# Fitting a nanobody to a phage head-closure protein

An arginine projects from a helix of the head-closure protein of an unclassified Caudoviricetes virus. Together with a nearby methionine, an alanine and the loop that follows, it forms the heart of the site this nanobody is designed against. Every structure and outcome here is a computer prediction, based on a model's assessment of the interface rather than on experiment.

Target sequence: MEVFKATKKPVTIEAIRFVETSRTQRKFGVSIEHNGMEVARFIGKPTRFPTVPDGTPQGKIVAVIETLEGDMHAELGDYIIKGVQGEFYPCKPEIFNATYNIHE

Starting nanobody: QVQLQESGGGLVQAGGSLRLSCAGSGRQSKKQDQAWFRQAPGKEREFVSSINMMKGDGVYRDSVKGRFTIARDNAANAVYLQMNSLKPEDTAVYYCAANNRQQIFGYWGQGTQVTVSS

Computed backbone of the complex, before any changes:
Amino acid sequence: MEVFKATKKPVTIEAIRFVETSRTQRKFGVSIEHNGMEVARFIGKPTRFPTVPDGTPQGKIVAVIETLEGDMHAELGDYIIKGVQGEFYPCKPEIFNATYNIHE
Amino acid sequence: QVQLQESGGGLVQAGGSLRLSCAGSGRQSKKQDQAWFRQAPGKEREFVSSINMMKGDGVYRDSVKGRFTIARDNAANAVYLQMNSLKPEDTAVYYCAANNRQQIFGYWGQGTQVTVSS
């Protein structure tokens, strides 16, 4: 089978950015609020937002995105994309900005 | 655990109204959001409306704002979706959902059919 060139057909997708909405200083650290409710409304499936280890005592909050290849994590600042077949997956903001134009 | 039961679906002409009910059984939390989603044949499930059970504030998808109203009745342990000025594109199975301990929208009902004929 030989290598060939192809150009991907253009498609329009839906996305939401997973973001911090506020911070509150606490006695034992910072309490971070985020738009997880809006993310869950977009996904339309049971969605959890655990704190996972990241090498700091506090850890980091992620959105757990169920994909065909297993669960993936979206970090605060990442986009969550609904693909053309209805599949959800996370995307780093740098990759999203390089590959999509936002319609408004 | 919480069990959710939708009711109030049916067949209605365009421009008509229906009121959906979501009855919850089990432990009620005033801080839990409850929501309505819908799924039309061949389409992905989509958000319709949600209500903050403590504050009573409603959130709506843009296409239903001004036509649909979500409300709670804590005494009846129920949430209602009043649907006015119904359009054929509102035809779908409507599901109610609530949070469980670990997941936003971890509990779901079985759905109620809404059919809007022109």
């Amino acid at each position: 089978m030989e290598v060939f060139k192809a150009t991907k057909k253009p498609v329009t997708i839906e996305a939401i950015r997973f973001v911090e909405t506020s911070r509150t200083q606490r006695k034992f650290g910072v309490s971070i609020e985020h738009n997880g409710m809006e993310v869950a409304r977009f996904i339309g499936k049971p969605t959890r937002f655990p704190t996972v280890p990241d090498g700091t005592p506090q850890g980091k909050i992620v959105a757990v995105i169920e994909t065909l290849e297993g669960d993936m994590h979206a970090e605060l600042g990442d986009y969550i994309i609904k693909g053309v077949q209805g599949e959800f997956y996370p995307c780093k903001p740098e990759i999203f900005n390089a590959t999509y134009n936002i319609h408004e | 655990q919480v069990q959710l039961q939708e009711s109030g679906g049916g067949l209605v002409q365009a421009g008509g109204s229906l009121r959906l009910s979501c009855a919850g059984s089990g432990r009620q939390s005033k801080k839990q959001d409850q929501a309505w989603f819908r799924q039309a044949p061949g389409k992905e499930r989509e958000f319709v409306s949600s209500i903050n059970m403590m504050k009573g504030d409603g959130v709506y998808r843009d296409s239903v704002k001004g036509r649909f109203t979500i409300a709670r009745d804590n005494a009846a342990n129920a949430v209602y979706l009043q649907m006015n000025s119904l359009k054929p594109e509102d035809t779908a199975v409507y599901y109610c959902a609530a949070n469980n301990r670990q997941q936003i929208f971890g509990y779901w009902g079985q759905g109620t059919q809404v059919t809007v004929s022109s």

Residues are numbered sequentially along each chain, not by an antibody scheme. The arginine is the target's R41, and the nanobody surrounds it with D33 from CDR1, S50 and V59 from CDR2, F105 from CDR3, and framework residues F37 and F47. Each candidate adds mutations to the parent sequence, meaning the best design so far.

## 1. What happens with S50->T, N99->S and F105->Y?

The nanobody's S50 hydrogen-bonds to target R41, N99 grazes target M37, and F105 rests against target M37, A40 and R41. The candidate scores below the parent sequence. T50 touches R41 without the hydrogen bond, S99 has no steady contact, and Y105 loses M37. Those losses may outweigh the new contacts that binder Q103 makes with target T47 and R48.

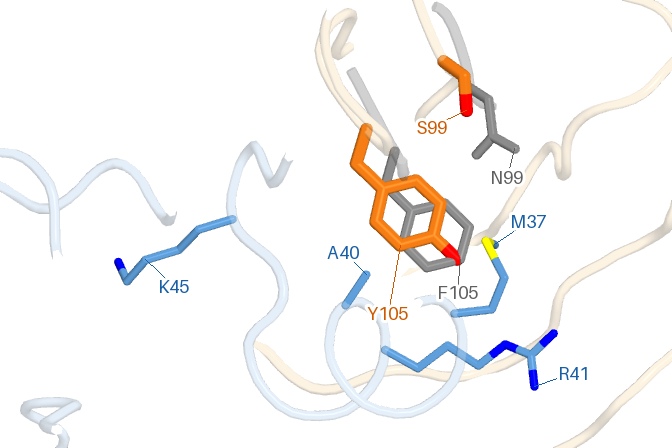
F105->Y and N99->S near target M37, A40 and R41, with old side chains in gray, new ones in orange and target residues in blue. The close-ups each come from a single predicted structure, whose polar contacts are dashed; the description keeps to bonds found in a majority of the models.

## 2. How do D33->W and V59->D fare?

Binder D33 touches target M37 and forms a salt bridge with R41, which V59 also contacts. These mutations are expected to hurt. W33 keeps only M37, and D59 takes over the bridge. In the framework, E44 gains a salt bridge to target K82, while R45 loses its hydrogen bond to the backbone of target G44. Added charge pairing is apparently not enough.

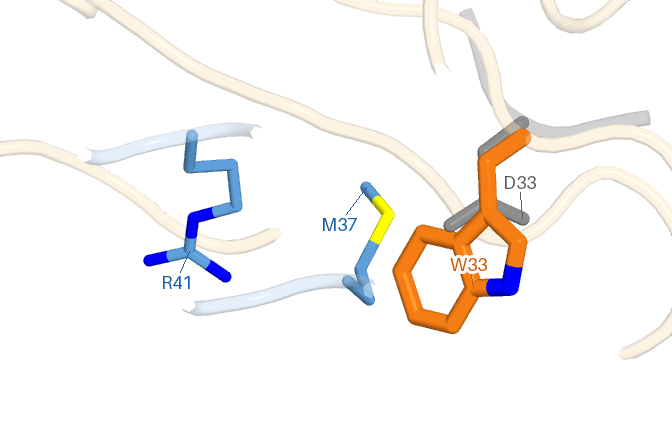
D33->W beside target M37 and R41.

## 3. What about D33->Y with F105->S?

Binder D33 and F105 both contact target M37 and R41, and F105 also covers A40. This candidate is far less likely to bind, by the model, which cannot place it reliably. Removing both an acid and a large ring plausibly leaves too little to hold the helix.

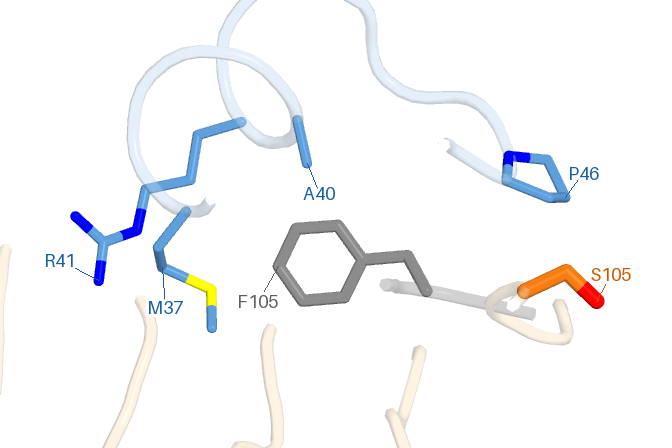
F105->S laid onto the parent's pose, near target M37, A40 and R41.

## 4. What do D33->E, N99->M and I104->L do?

Binder D33 pairs with target R41, and N99 brushes M37. In CDR3, I104 nestles against target M37, A40 and F49, and its backbone hydrogen-bonds to that of T47. The result scores far below the parent sequence. Without a dependable structure, contacts cannot say which mutation is responsible.

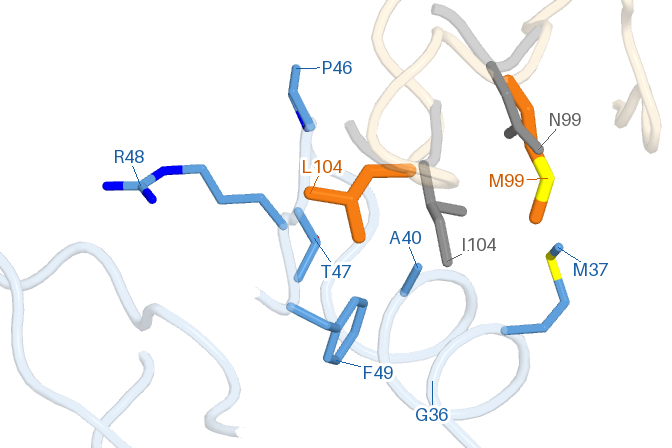
I104->L and N99->M overlaid on the parent's pose, near target M37, A40 and F49.

## 5. How does D33->W combine with S50->N?

Binder D33 and S50 supply the salt bridge and hydrogen bond to target R41. Replacing them this way is expected to hurt badly. The model settles on no clear arrangement, perhaps because the arginine's polar partners are both disturbed at once.

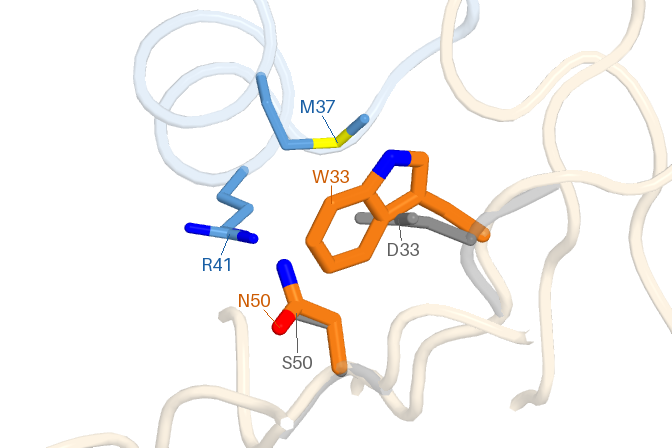
D33->W and S50->N on the parent's pose, beside target M37 and R41.

## 6. What follows from S50->Q, Q102->N and I104->F?

Binder S50 bonds to target R41, Q102 skims T47 and R48, and I104 occupies the hydrophobic patch by F49. The candidate scores about level with the parent sequence and is not kept. Q50 preserves the hydrogen bond, N102 skims only R48, and F104 also reaches target G36. Binder Q103 gains R48, but D33 loses its contacts and E44 leaves target K82. Gains and losses seem to cancel.

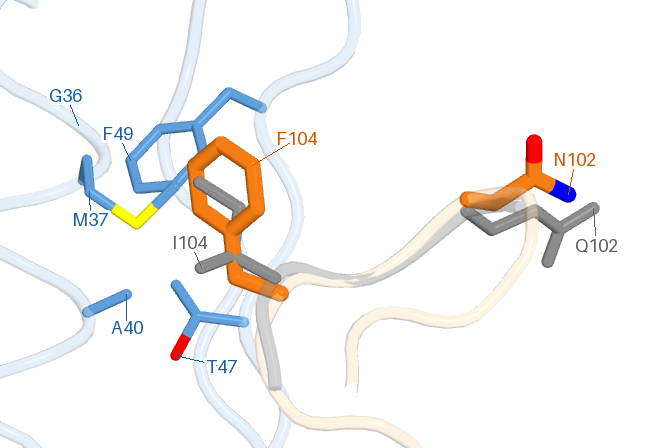
I104->F and Q102->N with target G36, M37, A40 and F49.

## 7. And I104->F with N99->T?

Binder I104 lies against target M37, A40 and F49, while N99 only just reaches M37. By the model, binding becomes much less likely, and the placement is uncertain. Since the previous candidate tolerates F104, either T99 is costly or the ring depends on its accompanying mutations.

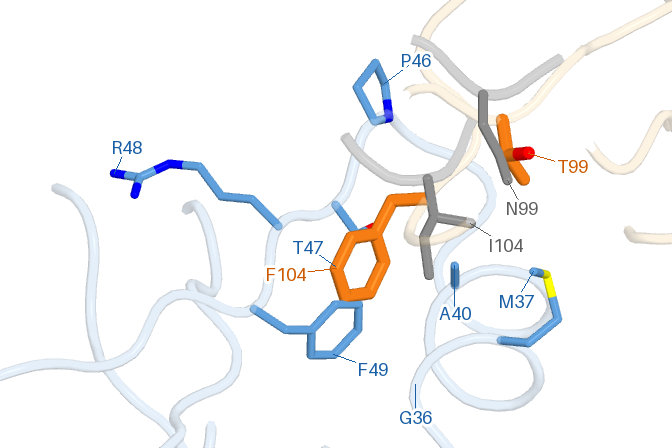
I104->F and N99->T laid onto the parent's pose, near target M37, A40 and F49.

## 8. Where do S50->F, F105->W and G106->L lead?

Binder S50 bonds to target R41, F105 covers the helix, and G106 lightly touches target P46. This set scores far below the parent sequence, with no trustworthy structure. Every mutation adds bulk, so crowding is a reasonable guess, and phenylalanine cannot replace serine's hydrogen bond.

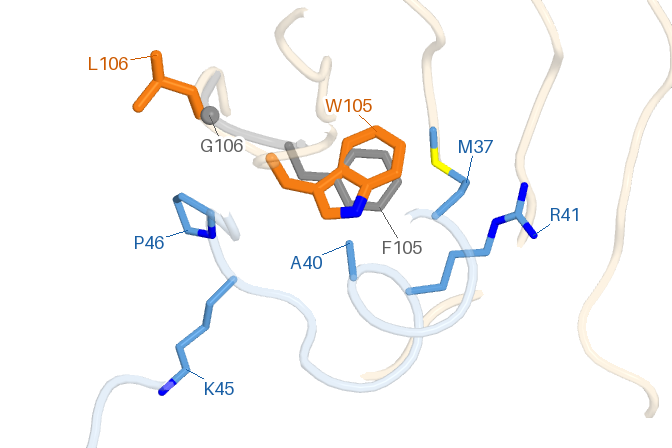
F105->W and G106->L on the parent's pose, near target A40, R41 and P46.

## 9. What comes of Q103->H, F105->S and G106->I?

Binder Q103 leans on target P46, G106 grazes it, and F105 sits on the helix. The mutations are expected to hurt greatly, and no convincing complex emerges. Serine gives up the ring's hydrophobic surface, while isoleucine may restrict a backbone shape that glycine allows.

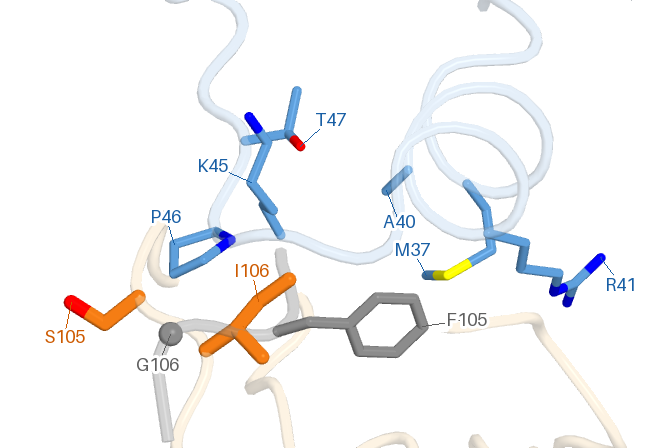
F105->S and G106->I overlaid on the parent's pose, near target A40, R41 and P46.

## 10. How do D33->L, N99->G and F105->M compare?

Binder D33, F105 and, faintly, N99 all touch target M37, with D33 also bridging to R41. The candidate is far less likely to bind, by the model, and has no reliable placement. Leucine cannot pair with a charge, and flexible methionine may be a poor substitute for a flat ring.

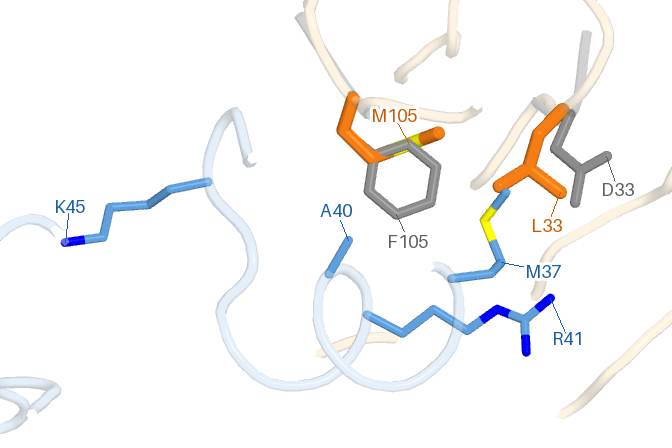
F105->M and D33->L on the parent's pose, beside target M37, A40 and R41.

## 11. What is the effect of D33->E and Q102->E?

Binder D33 contacts target M37 and R41, and Q102 sits at the edge of T47 and R48. This pair scores above the parent sequence and is carried forward. The contacts are essentially unchanged, so they do not explain the gain. The longer reach of E33 or the added negative charge near R48 might contribute.

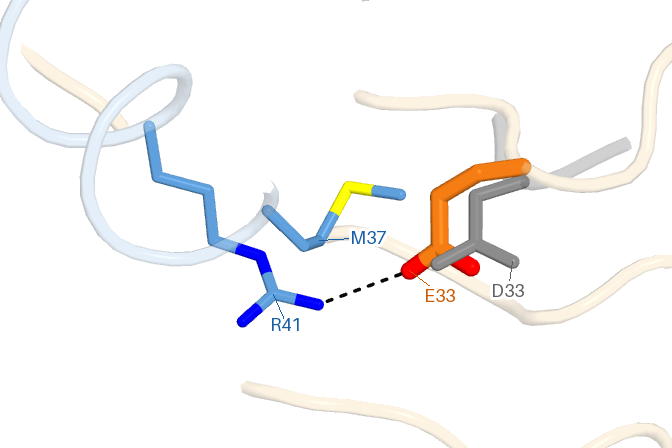
D33->E beside target M37 and R41.

## 12. What happens with V59->A, E102->D and I104->Y?

Binder V59 presses against target R41, E102 skims T47 and R48, and I104 covers the hydrophobic patch. Together the mutations are expected to hurt. A59 hardly reaches R41, D102 remains peripheral, and Y104 keeps isoleucine's contacts while adding target G36. Looser packing around the arginine, or a hydroxyl in nonpolar surroundings, could be the cost.

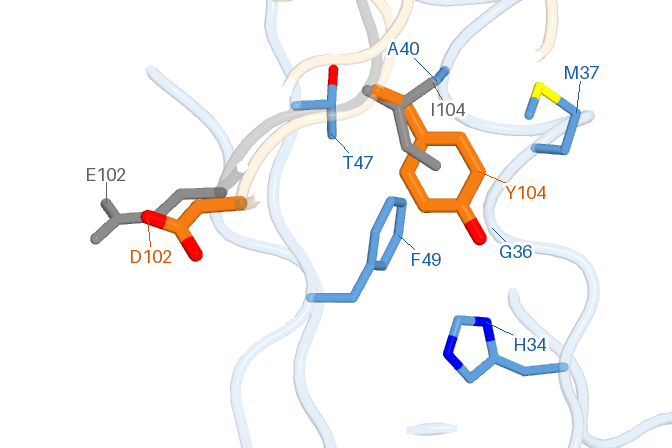
I104->Y and E102->D with target G36, M37, A40 and F49.

## 13. How about I104->Q with F105->W?

Binder I104 and F105 jointly cover target M37 and A40. The candidate scores far below the parent sequence, and the model cannot position it with confidence. Polar glutamine probably suits the hydrophobic patch poorly, though its effect is not isolated.

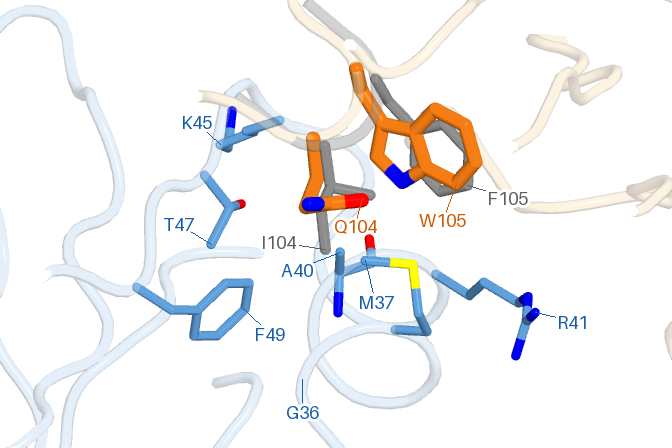
I104->Q and F105->W with target M37, A40, R41 and F49.

## 14. What do E102->P, I104->R and F105->A bring?

Binder E102 lies near target R48, while I104 and F105 hold the helix face. By the model, this version is much less likely to bind. No clear complex forms, plausibly because alanine removes packing and arginine brings positive charge to a nonpolar patch flanked by target arginines.

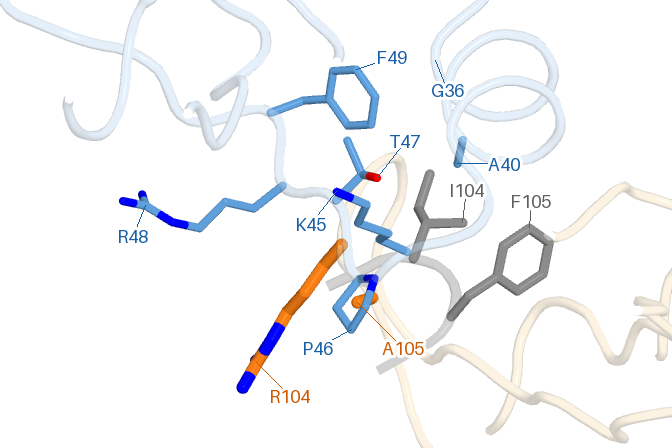
I104->R and F105->A laid onto the parent's pose, near target A40, R48 and F49.

## 15. How do F105->R and G106->R fare?

Binder F105 contacts target M37, A40 and R41, and G106 brushes P46. These mutations are expected to hurt severely, leaving no dependable structure. Repulsion from target R41, K45 and R48 is a likely factor, alongside the loss of the ring.

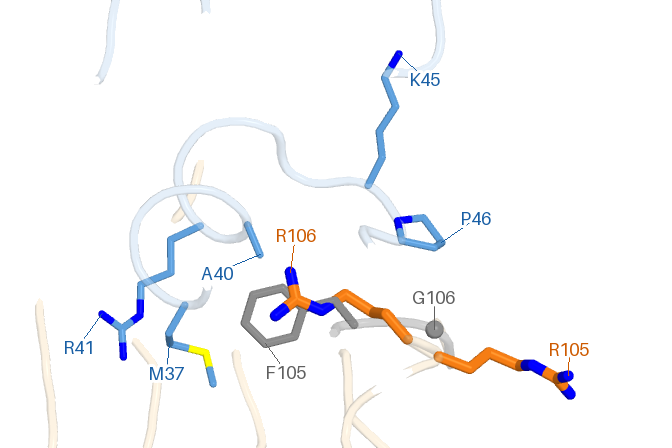
F105->R and G106->R on the parent's pose, near target R41, K45 and P46.

## 16. What about S50->D, Q103->Y and F105->W?

Binder S50 hydrogen-bonds to target R41, Q103 touches P46, and F105 lies on the helix. The candidate scores above the parent sequence and replaces it. D50 forms a salt bridge with R41 as E33 loses its own. Y103 stretches along target P46, T47 and R48. W105 leaves R41 but keeps M37 and A40, adding a hydrogen bond to the backbone of A40.

Any of these could contribute. W105 also appears in candidates 8 and 13, which suggests that its fit depends on its neighbors, here the original I104 and G106.

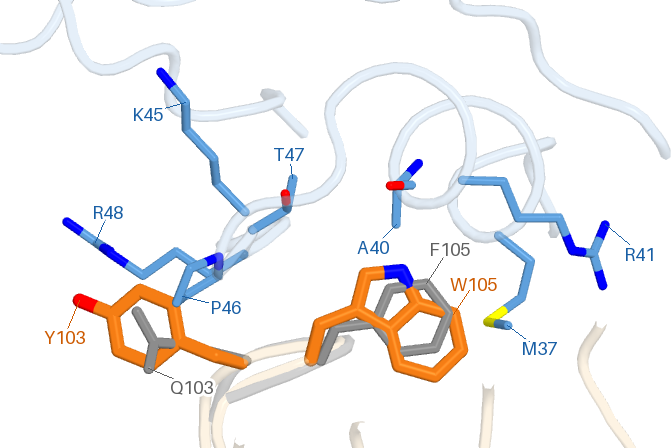
F105->W and Q103->Y with target M37, A40, P46, T47 and R48.

## What this target wants from a binder

Candidate 16 is the best overall and is far more likely to bind than the starting nanobody, by the model. It carries D33->E, S50->D, Q102->E, Q103->Y and F105->W, and its interface is predicted with confidence.

Final sequence: QVQLQESGGGLVQAGGSLRLSCAGSGRQSKKQEQAWFRQAPGKEREFVSDINMMKGDGVYRDSVKGRFTIARDNAANAVYLQMNSLKPEDTAVYYCAANNREYIWGYWGQGTQVTVSS

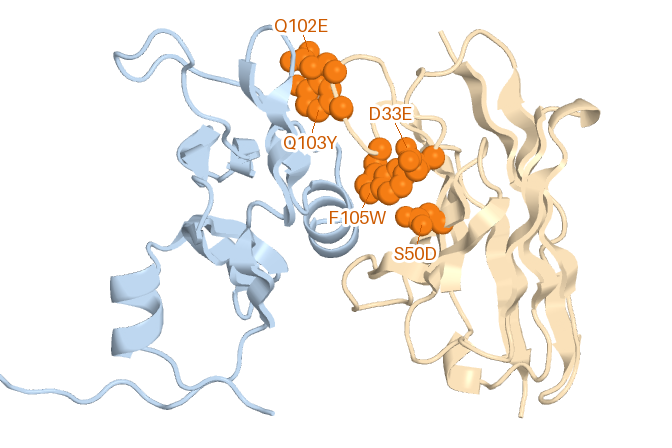
The final complex, with the target in pale blue, the binder in pale orange and side chains that differ from the start as orange spheres.

The predictions favor acidic partners for the target's arginines. In the final complex, binder D50 pairs with R41 and E102 with R48, while E33 rests on M37. Binder F37, F47 and V59 enclose R41, and the framework extends the interface through W108 on target G44 and E44 on target K82 and G86.

In CDR3, they favor an aromatic residue at 103 along the target's loop, a hydrophobic one at 104 against M37, A40 and F49, and a large ring at 105 on the helix. The backbone at 104 should stay within hydrogen-bonding reach of target T47.

Since mutations always come in groups here, what to avoid is an inference. The predictions disfavor candidates with small or non-aromatic residues at binder position 105, polar or charged ones at 104, replacements for N99 or G106, or added positive charge facing this already basic site.